Designing a nanobody against a DUF4440 protein

The target is a DUF4440 domain-containing protein from Actinomycetes. The site on it spans helices, strands and loops, combining aromatic and aliphatic side chains with polar and acidic ones.

Target sequence: MTTDRTDAPDAVAAEFFDRYRQALLDRDEAAVADLYAVPALILFPGQSLPVTSRTQTEQFFGSSWSQYEGVTGMTSDVRVVAATAHSVWADVTWHHDGPGEGTERFVYQLVRTDDGWRIAVLTPMDV

The binder is a nanobody of 119 residues, numbered sequentially along its chain, and it starts as: QVQLVESGGGLVQPGGSLRLSCAASGRIDIFLIINWVRQPPGKGLEWVSGILWYDDLKTYADSVEGRFTIIRDNDKKMVYLQMTSLKTEDTAVYYCARTNNSTGEFVYEGQGTQVTVSS

Here is the predicted structure of the unmutated complex.
């Protein structure tokens, strides 16, 4: 766990998104929810959507697994765009293998907490 | 990419009700928002309402809040706009659309569905 030391932002992001990748492949909405802060914010053009409970995150991902049907692998291209000791901003492109293959792109803000790094802000992007 | 086709428009009297349907097909990204937008006669596009596909996080324009309800049915791959207390100013061609999240532009491929509110 790297929460009590200043690690290179690239290493923080790489480790975080590898854990996130694995939780998605495992279809483990509880593990995914552990990687999100409460509160968190999802930012769309003209709309800001708050995430106000862990249960909201779990239910969101639990209802979404059908979109991953047939996906057997995922990779991510992670680029840190800004960082402080307490915040890492990463531009991430996900690549899905298998039927329904595709790409998704997001900008994330990770924040350092006592329990590790967590997503506090998420901005969906078009590829 | 998701493809969205709207339907269900018609002629209705002021104070009446109407439900529009949006059928979704193709790839549905995890953070997809389905939007209803409308184009009144001789005017530009106006955003009406939005809903996150995988969550009941709903938003409404001030002009329709309390009168319109956006509803999702993921099993049927449908989003609806339940309109009540319709006014003549709700007359428009309605589209269901996604947003290009990088530019903010609405992306719609359907022909739209005409809603006409008149006595």
């Amino acid at each position: 766990m790297t929460t009590d030391r200043t690690d290179a932002p690239d290493a923080v992001a790489a480790e975080f998104f590898d854990r996130y990748r694995q939780a998605l492949l495992d279809r483990d909405e509880a593990a995914v929810a552990d990687l999100y802060a409460v509160p968190a914010l999802i930012l769309f053009p003209g709309q800001s959507l708050p995430v106000t409970s862990r249960t909201q995150t779990e239910q969101f991902f639990g209802s979404s697994w059908s979109q991953y049907e047939g996906v057997t692998g995922m990779t991510s291209d992670v680029r840190v765009v800004a960082a402080t000791a307490h915040s890492v901003w990463a531009d991430v492109t996900w690549h899905h293998d298998g039927p329904g293959e595709g790409t998704e792109r997001f900008v994330y803000q990770l924040v350092r907490t006592d329990d590790g790094w967590r997503i506090a802000v998420l901005t969906p992007m078009d590829v | 990419q998701v493809q969205l086709v709207e339907s269900g428009g018609g002629l209705v009297q002021p104070g009446g009700s109407l439900r529009l349907s949006c059928a979704a097909s193709g790839r549905i990204d995890i953070f997809l928002i389905i939007n209803w937008v409308r184009q009144p006669p001789g005017k530009g596009l106006e955003w009406v309402s939005g809903i996150l596909w995988y969550d009941d996080l709903k938003t409404y324009a001030d002009s329709v809040e309390g009168r319109f309800t956006i509803i999702r049915d993921n099993d049927k791959k449908m989003v609806y706009l339940q309109m009540t207390s319709l006014k003549t100013e709700d007359t428009a061609v309605y589209y269901c659309a996604r947003t290009n999240n990088s530019t903010g532009e609405f992306v719609y491929e359907g022909q739209g569905t005409q809603v006409t509110v008149s006595s």

At the outset, binder Ile30 and Phe31 lie among hydrophobic target residues that include Phe44, Phe60 and Phe61. Binder residues 52 to 59 meet the target's Gln47, Leu49 and the helix carrying Phe60, while binder residues 99 to 102 reach target Pro45 and the stretch from Pro124 to Asp126. All structures and outcomes here come from computation, and none has been measured in an experiment.

What happens when binder Leu57 is shortened to Val? The design ranks about the same as the start. Both side chains touch Leu49 on a target strand, and although binder Leu52 loses its contact with that residue, the smaller side chain seems adequate. The mutation is not kept.

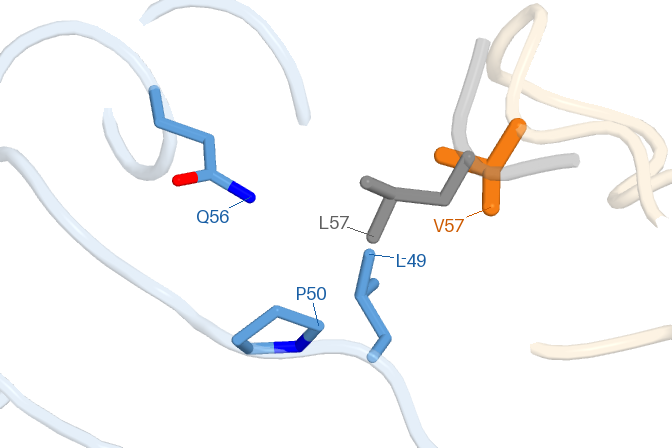
Leu57 to Val near target Leu49, Pro50 and Gln56, with the old side chain in gray, the new one in orange and target residues in blue. The close-ups each come from a single predicted structure, whose polar contacts are dashed; the text counts only contacts that most of the models share.

How does the binder fare with Tyr54 to Ile and Arg98 to Thr together? It ranks far worse, and both are dropped. Tyr54 had rested against the target helix at Phe60, Ser63 and Ser64, whereas Arg98 had no consistent partner on the target. The variant cannot be placed reliably, so there are no new contacts to read, and neither mutation can be blamed alone.

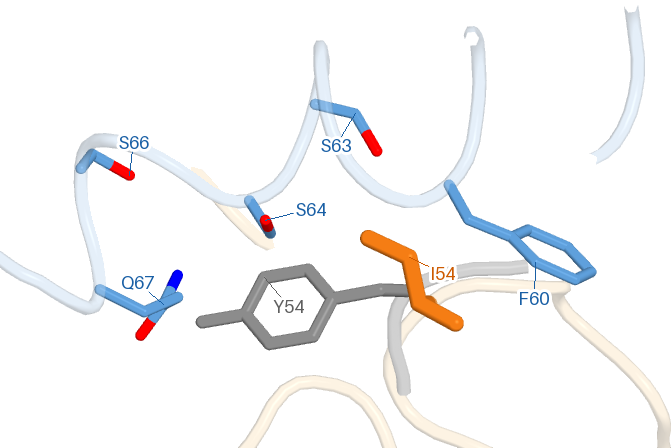
Tyr54 to Ile beside target Phe60, Ser63 and Ser64.

What about binder Gly104 to Asp? This is predicted to impair binding, so glycine stays. Glycine only grazes target Pro45, and aspartate makes fuller contact, while binder Asp55 loses its hydrogen bond to target Gln56. Pressing a charge against a nonpolar ring may be costly, or the binder loop may need glycine's flexibility.

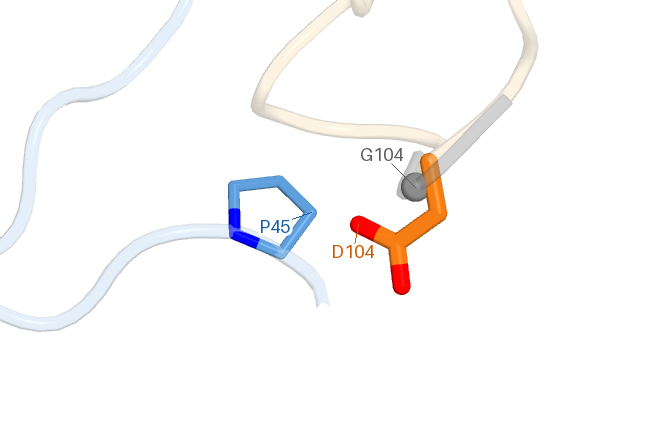
Gly104 to Asp next to target Pro45.

Does changing binder Ile30 to Met matter? Predicted affinity is essentially unchanged, and isoleucine remains. Methionine keeps the contacts with target Phe60, Phe61, Gln67 and Tyr68, gives up Ser64 and adds a hydrogen bond from its backbone to target Glu104. A flexible hydrophobic side chain apparently serves this aromatic patch about as well as a branched one.

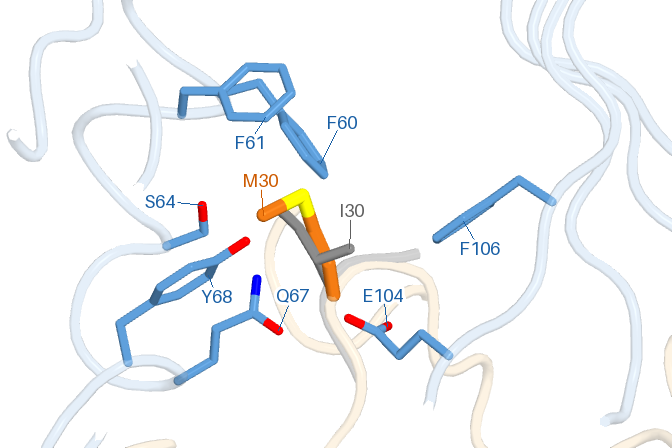
Ile30 to Met among target Phe60, Phe61, Gln67 and Tyr68.

What follows from pairing Arg27 to Gln with Ser102 to Leu in the binder? The design underperforms badly in silico and is set aside. Arg27 had hydrogen bonded to target His96 and the backbone of Gly100, and Ser102 to the backbone of target Asp126. Leucine's side chain cannot make such a bond, but with no trustworthy model of this complex, the cause remains open.

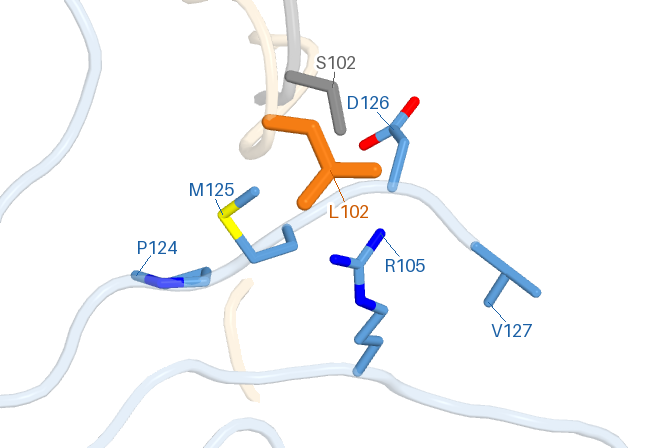
Ser102 to Leu, overlaid on the earlier design's pose, near target Met125, Asp126 and Val127.

What if binder Phe31 grows to Trp? The ranking holds steady, and phenylalanine is retained. Phe31 sits in a hydrophobic pocket formed by target Ile42, Phe44, Phe60, Phe106 and Leu122. Tryptophan touches all of these and Phe61 too, so the pocket seems to accept a larger ring without rewarding it.

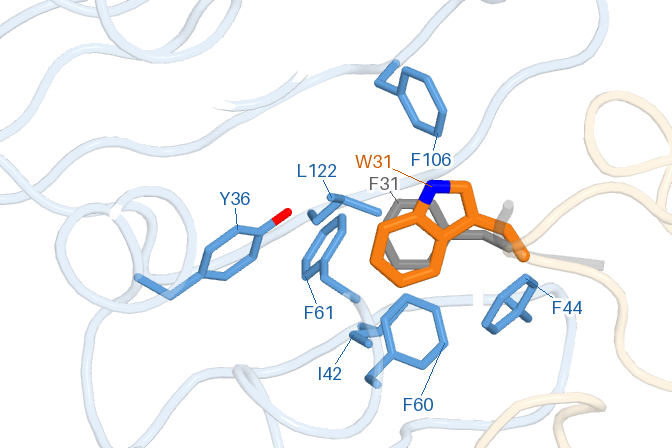
Phe31 to Trp among target Ile42, Phe44, Phe60, Phe61 and Phe106.

And binder Phe31 to Tyr? This design is predicted to bind more weakly and is discarded. The ring keeps its neighbors, reaches target Pro124 and gains a hydrogen bond to target Tyr36. That bond probably fails to repay the cost of stripping water from a hydroxyl in such an oily pocket.

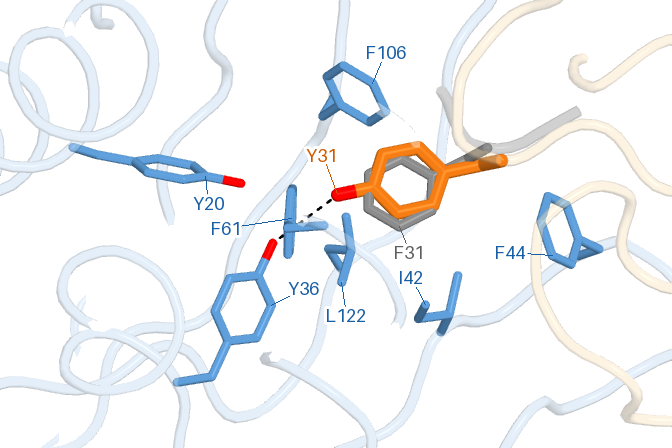
Phe31 to Tyr with target Tyr36, Ile42, Phe44 and Phe106.

How does binder Leu57 to Tyr compare? It ranks level with the start and is not adopted. Tyrosine extends the contact from target Leu49 to Ser48 and Pro50 and hydrogen bonds to the Ser48 backbone, while binder Asp55 loses its bond to target Gln56. The broader footprint brings no net gain.

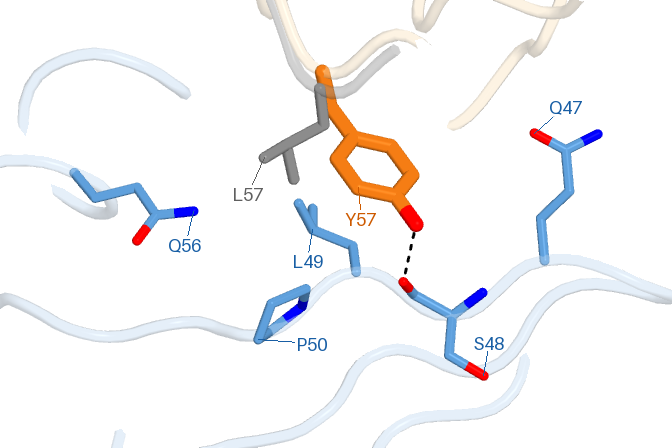
Leu57 to Tyr alongside target Ser48, Leu49 and Pro50.

What does binder Leu57 to Phe do? It is predicted to improve binding, and this becomes the best design so far. Phenylalanine leans on target Leu49 as leucine did. Elsewhere, binder Arg27 gains contact with target Gly102, while binder Leu52 parts from Leu49 and binder Asp55 loses its bond to Gln56. These contacts do not readily explain the gain. Perhaps a ring covers Leu49 better than leucine or valine, with tyrosine's hydroxyl offsetting that advantage.

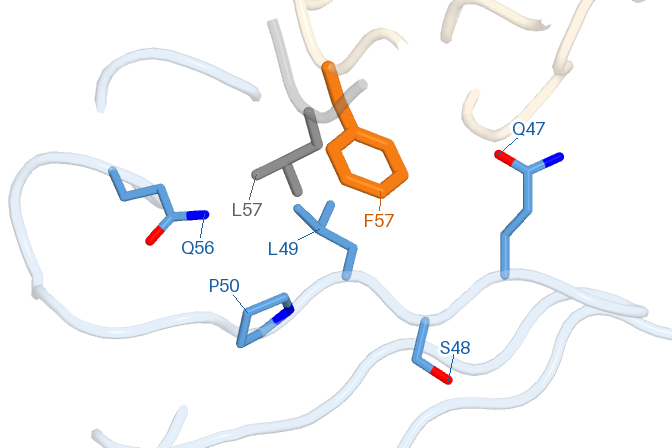
Leu57 to Phe alongside target Ser48, Leu49 and Pro50.

With Phe57 in place, what comes of binder Asp29 to Pro? Predicted affinity increases, and proline is carried forward. Aspartate sat close to target Glu104, putting like charges together, whereas proline only brushes Glu104 and Gln67. Relief of that repulsion is a likely reason, and proline may also steady the loop. New contacts appear as well, between binder Ile30 and target Phe106, and from binder Arg98 and Asn100 to target Val127.

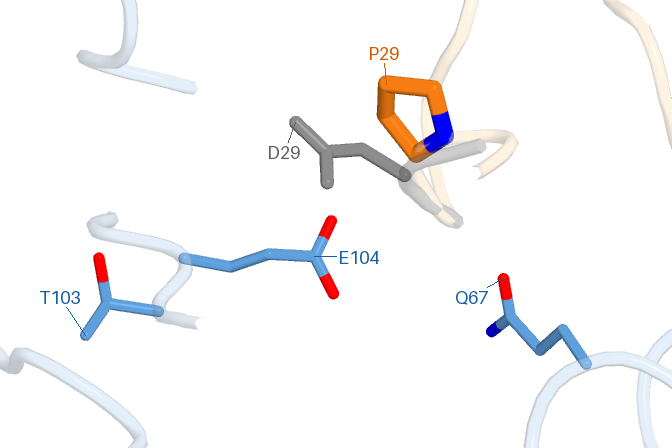
Asp29 to Pro near target Gln67, Thr103 and Glu104.

Where does binder Thr99 to Trp land? It ranks far worse than the best design so far, so threonine stays. Either residue contacts target Pro45, but with tryptophan the links to target Val127 vanish and binder Asn101 leaves target Pro124, despite some added contacts elsewhere. The bulky ring plausibly pushes this loop out of position.

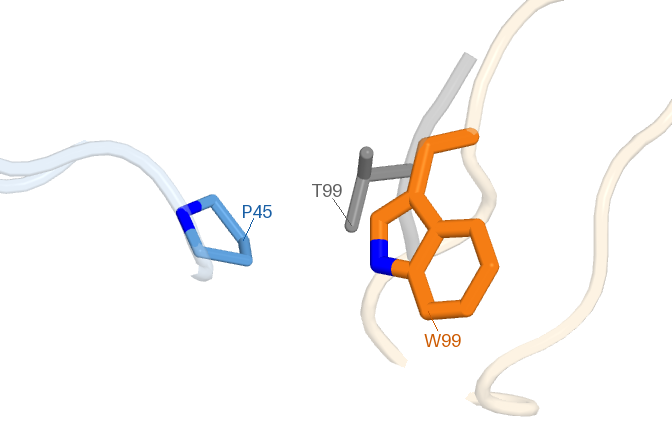
Thr99 to Trp next to target Pro45.

What is the effect of binder Tyr54 to Gly? Predicted binding hardly changes, and tyrosine is kept. The ring's contacts with target Phe60, Ser63, Ser64 and Gln67 give way to a hydrogen bond from the glycine backbone to Ser63, and binder Trp53 now meets Gln67, which may compensate. Losing this ring therefore seems insufficient to explain the earlier result for Tyr54 to Ile with Arg98 to Thr.

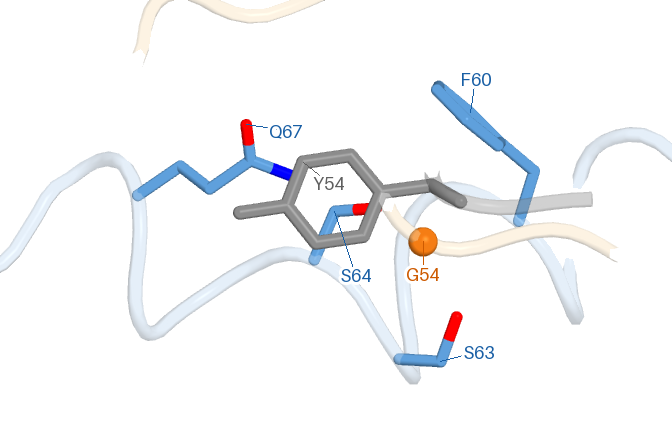
Tyr54 to Gly beside target Phe60, Ser63, Ser64 and Gln67.

How do binder Ile30 to Leu and Asp55 to Ala perform together? The pair outperforms the best design so far in silico, and both are kept. Leucine preserves the contacts with target Phe60, Phe61 and Gln67 and the backbone hydrogen bond to Glu104, but no longer reaches Phe106. Asp55 had skimmed target Gln56 and Phe60, and alanine skims only Phe60. The backbone of binder Ser102 also gains a bond to target Asp126, while the Val127 contacts go. Leucine may fit better, or removing a charge beside Phe60 may help, but the effects cannot be separated.

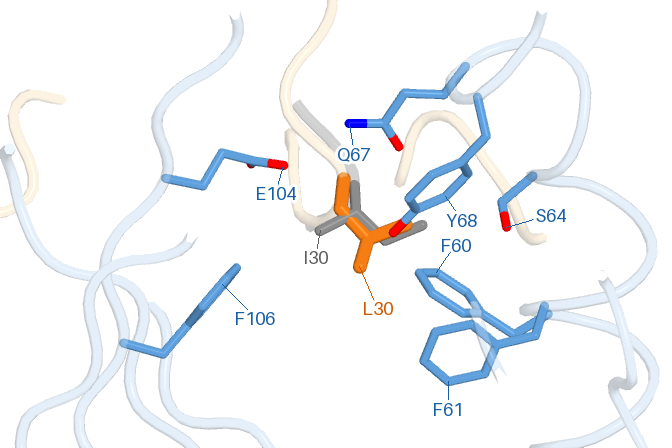
Ile30 to Leu among target Phe60, Phe61, Gln67 and Glu104.

What if binder Asn101 is changed to Arg? Predicted affinity decreases, and asparagine remains. Arginine keeps the contacts with target Pro124, Met125 and Asp126 and adds a hydrogen bond to the Met125 backbone, but binder Thr99 loses touch with target Pro45. The long, charged side chain may unsettle the way the loop sits.

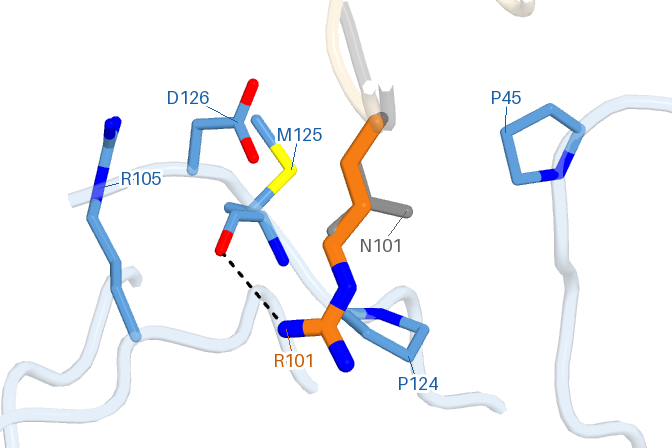
Asn101 to Arg near target Pro124, Met125 and Asp126.

How does binder Leu30 to Pro turn out? It ranks worse, leaving leucine in place. Proline touches target Gln67 and Glu104 but not Phe60 or Phe61, and the backbone hydrogen bond to Glu104 disappears. This fits proline's chemistry, since it has a short reach and no backbone NH to donate.

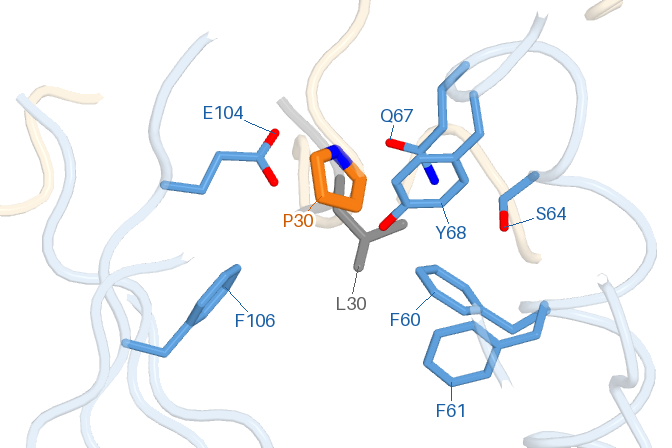
Leu30 to Pro among target Phe60, Phe61, Gln67 and Glu104.

What results from binder Arg27 to Tyr with Asn101 to Tyr? The design ranks about the same, and neither is adopted. Where Arg27 touched only target Gly102, tyrosine also meets Glu101 and hydrogen bonds to His96 and Glu104. Binder Tyr101 keeps asparagine's contacts and adds packing against target Pro45 and Asp126, while binder Leu52 loses target Phe44. The contacts do not show why the added interactions bring no benefit.

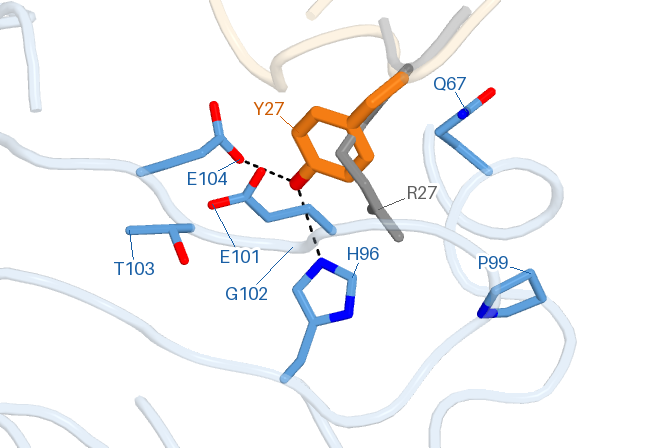
Arg27 to Tyr near target His96, Glu101, Gly102 and Glu104.

The best design overall carries Asp29 to Pro, Ile30 to Leu, Asp55 to Ala and Leu57 to Phe. It ranks far better than the start, and its interface is predicted with confidence.

Final sequence: QVQLVESGGGLVQPGGSLRLSCAASGRIPLFLIINWVRQPPGKGLEWVSGILWYADFKTYADSVEGRFTIIRDNDKKMVYLQMTSLKTEDTAVYYCARTNNSTGEFVYEGQGTQVTVSS

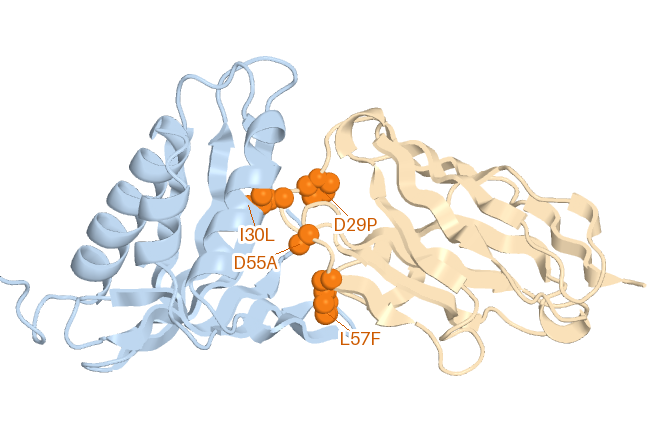
The final complex, with the target in pale blue, the binder in pale orange and the side chains that differ from the start as orange spheres.

Against this target, the predictions favor a hydrophobic center. Binder position 31 suits Phe or Trp in the pocket around target Phe44 and Phe106. Position 30 suits Leu, Ile or Met, which reach target Phe60 and Phe61 and leave the backbone free to hydrogen bond. Phe is the best of the residues tried at binder position 57, against target Leu49. Uncharged proline is preferred to aspartate at position 29, near target Glu104, while alanine at 55 is supported only together with Leu30.

Around that center, the predictions favor keeping the binder's compact Thr99, Asn101 and Ser102 against target Pro45 and Pro124 to Asp126, although Ser102 is never tested alone. They argue against Tyr at binder position 31, Pro at 30, Trp at 99, Arg at 101 and Asp at 104, and against the pairs Ile54 with Thr98 and Gln27 with Leu102. Extra hydrogen bonds or a wider footprint do not by themselves raise predicted affinity, which seems to depend more on matching each side chain's size and polarity to its surroundings.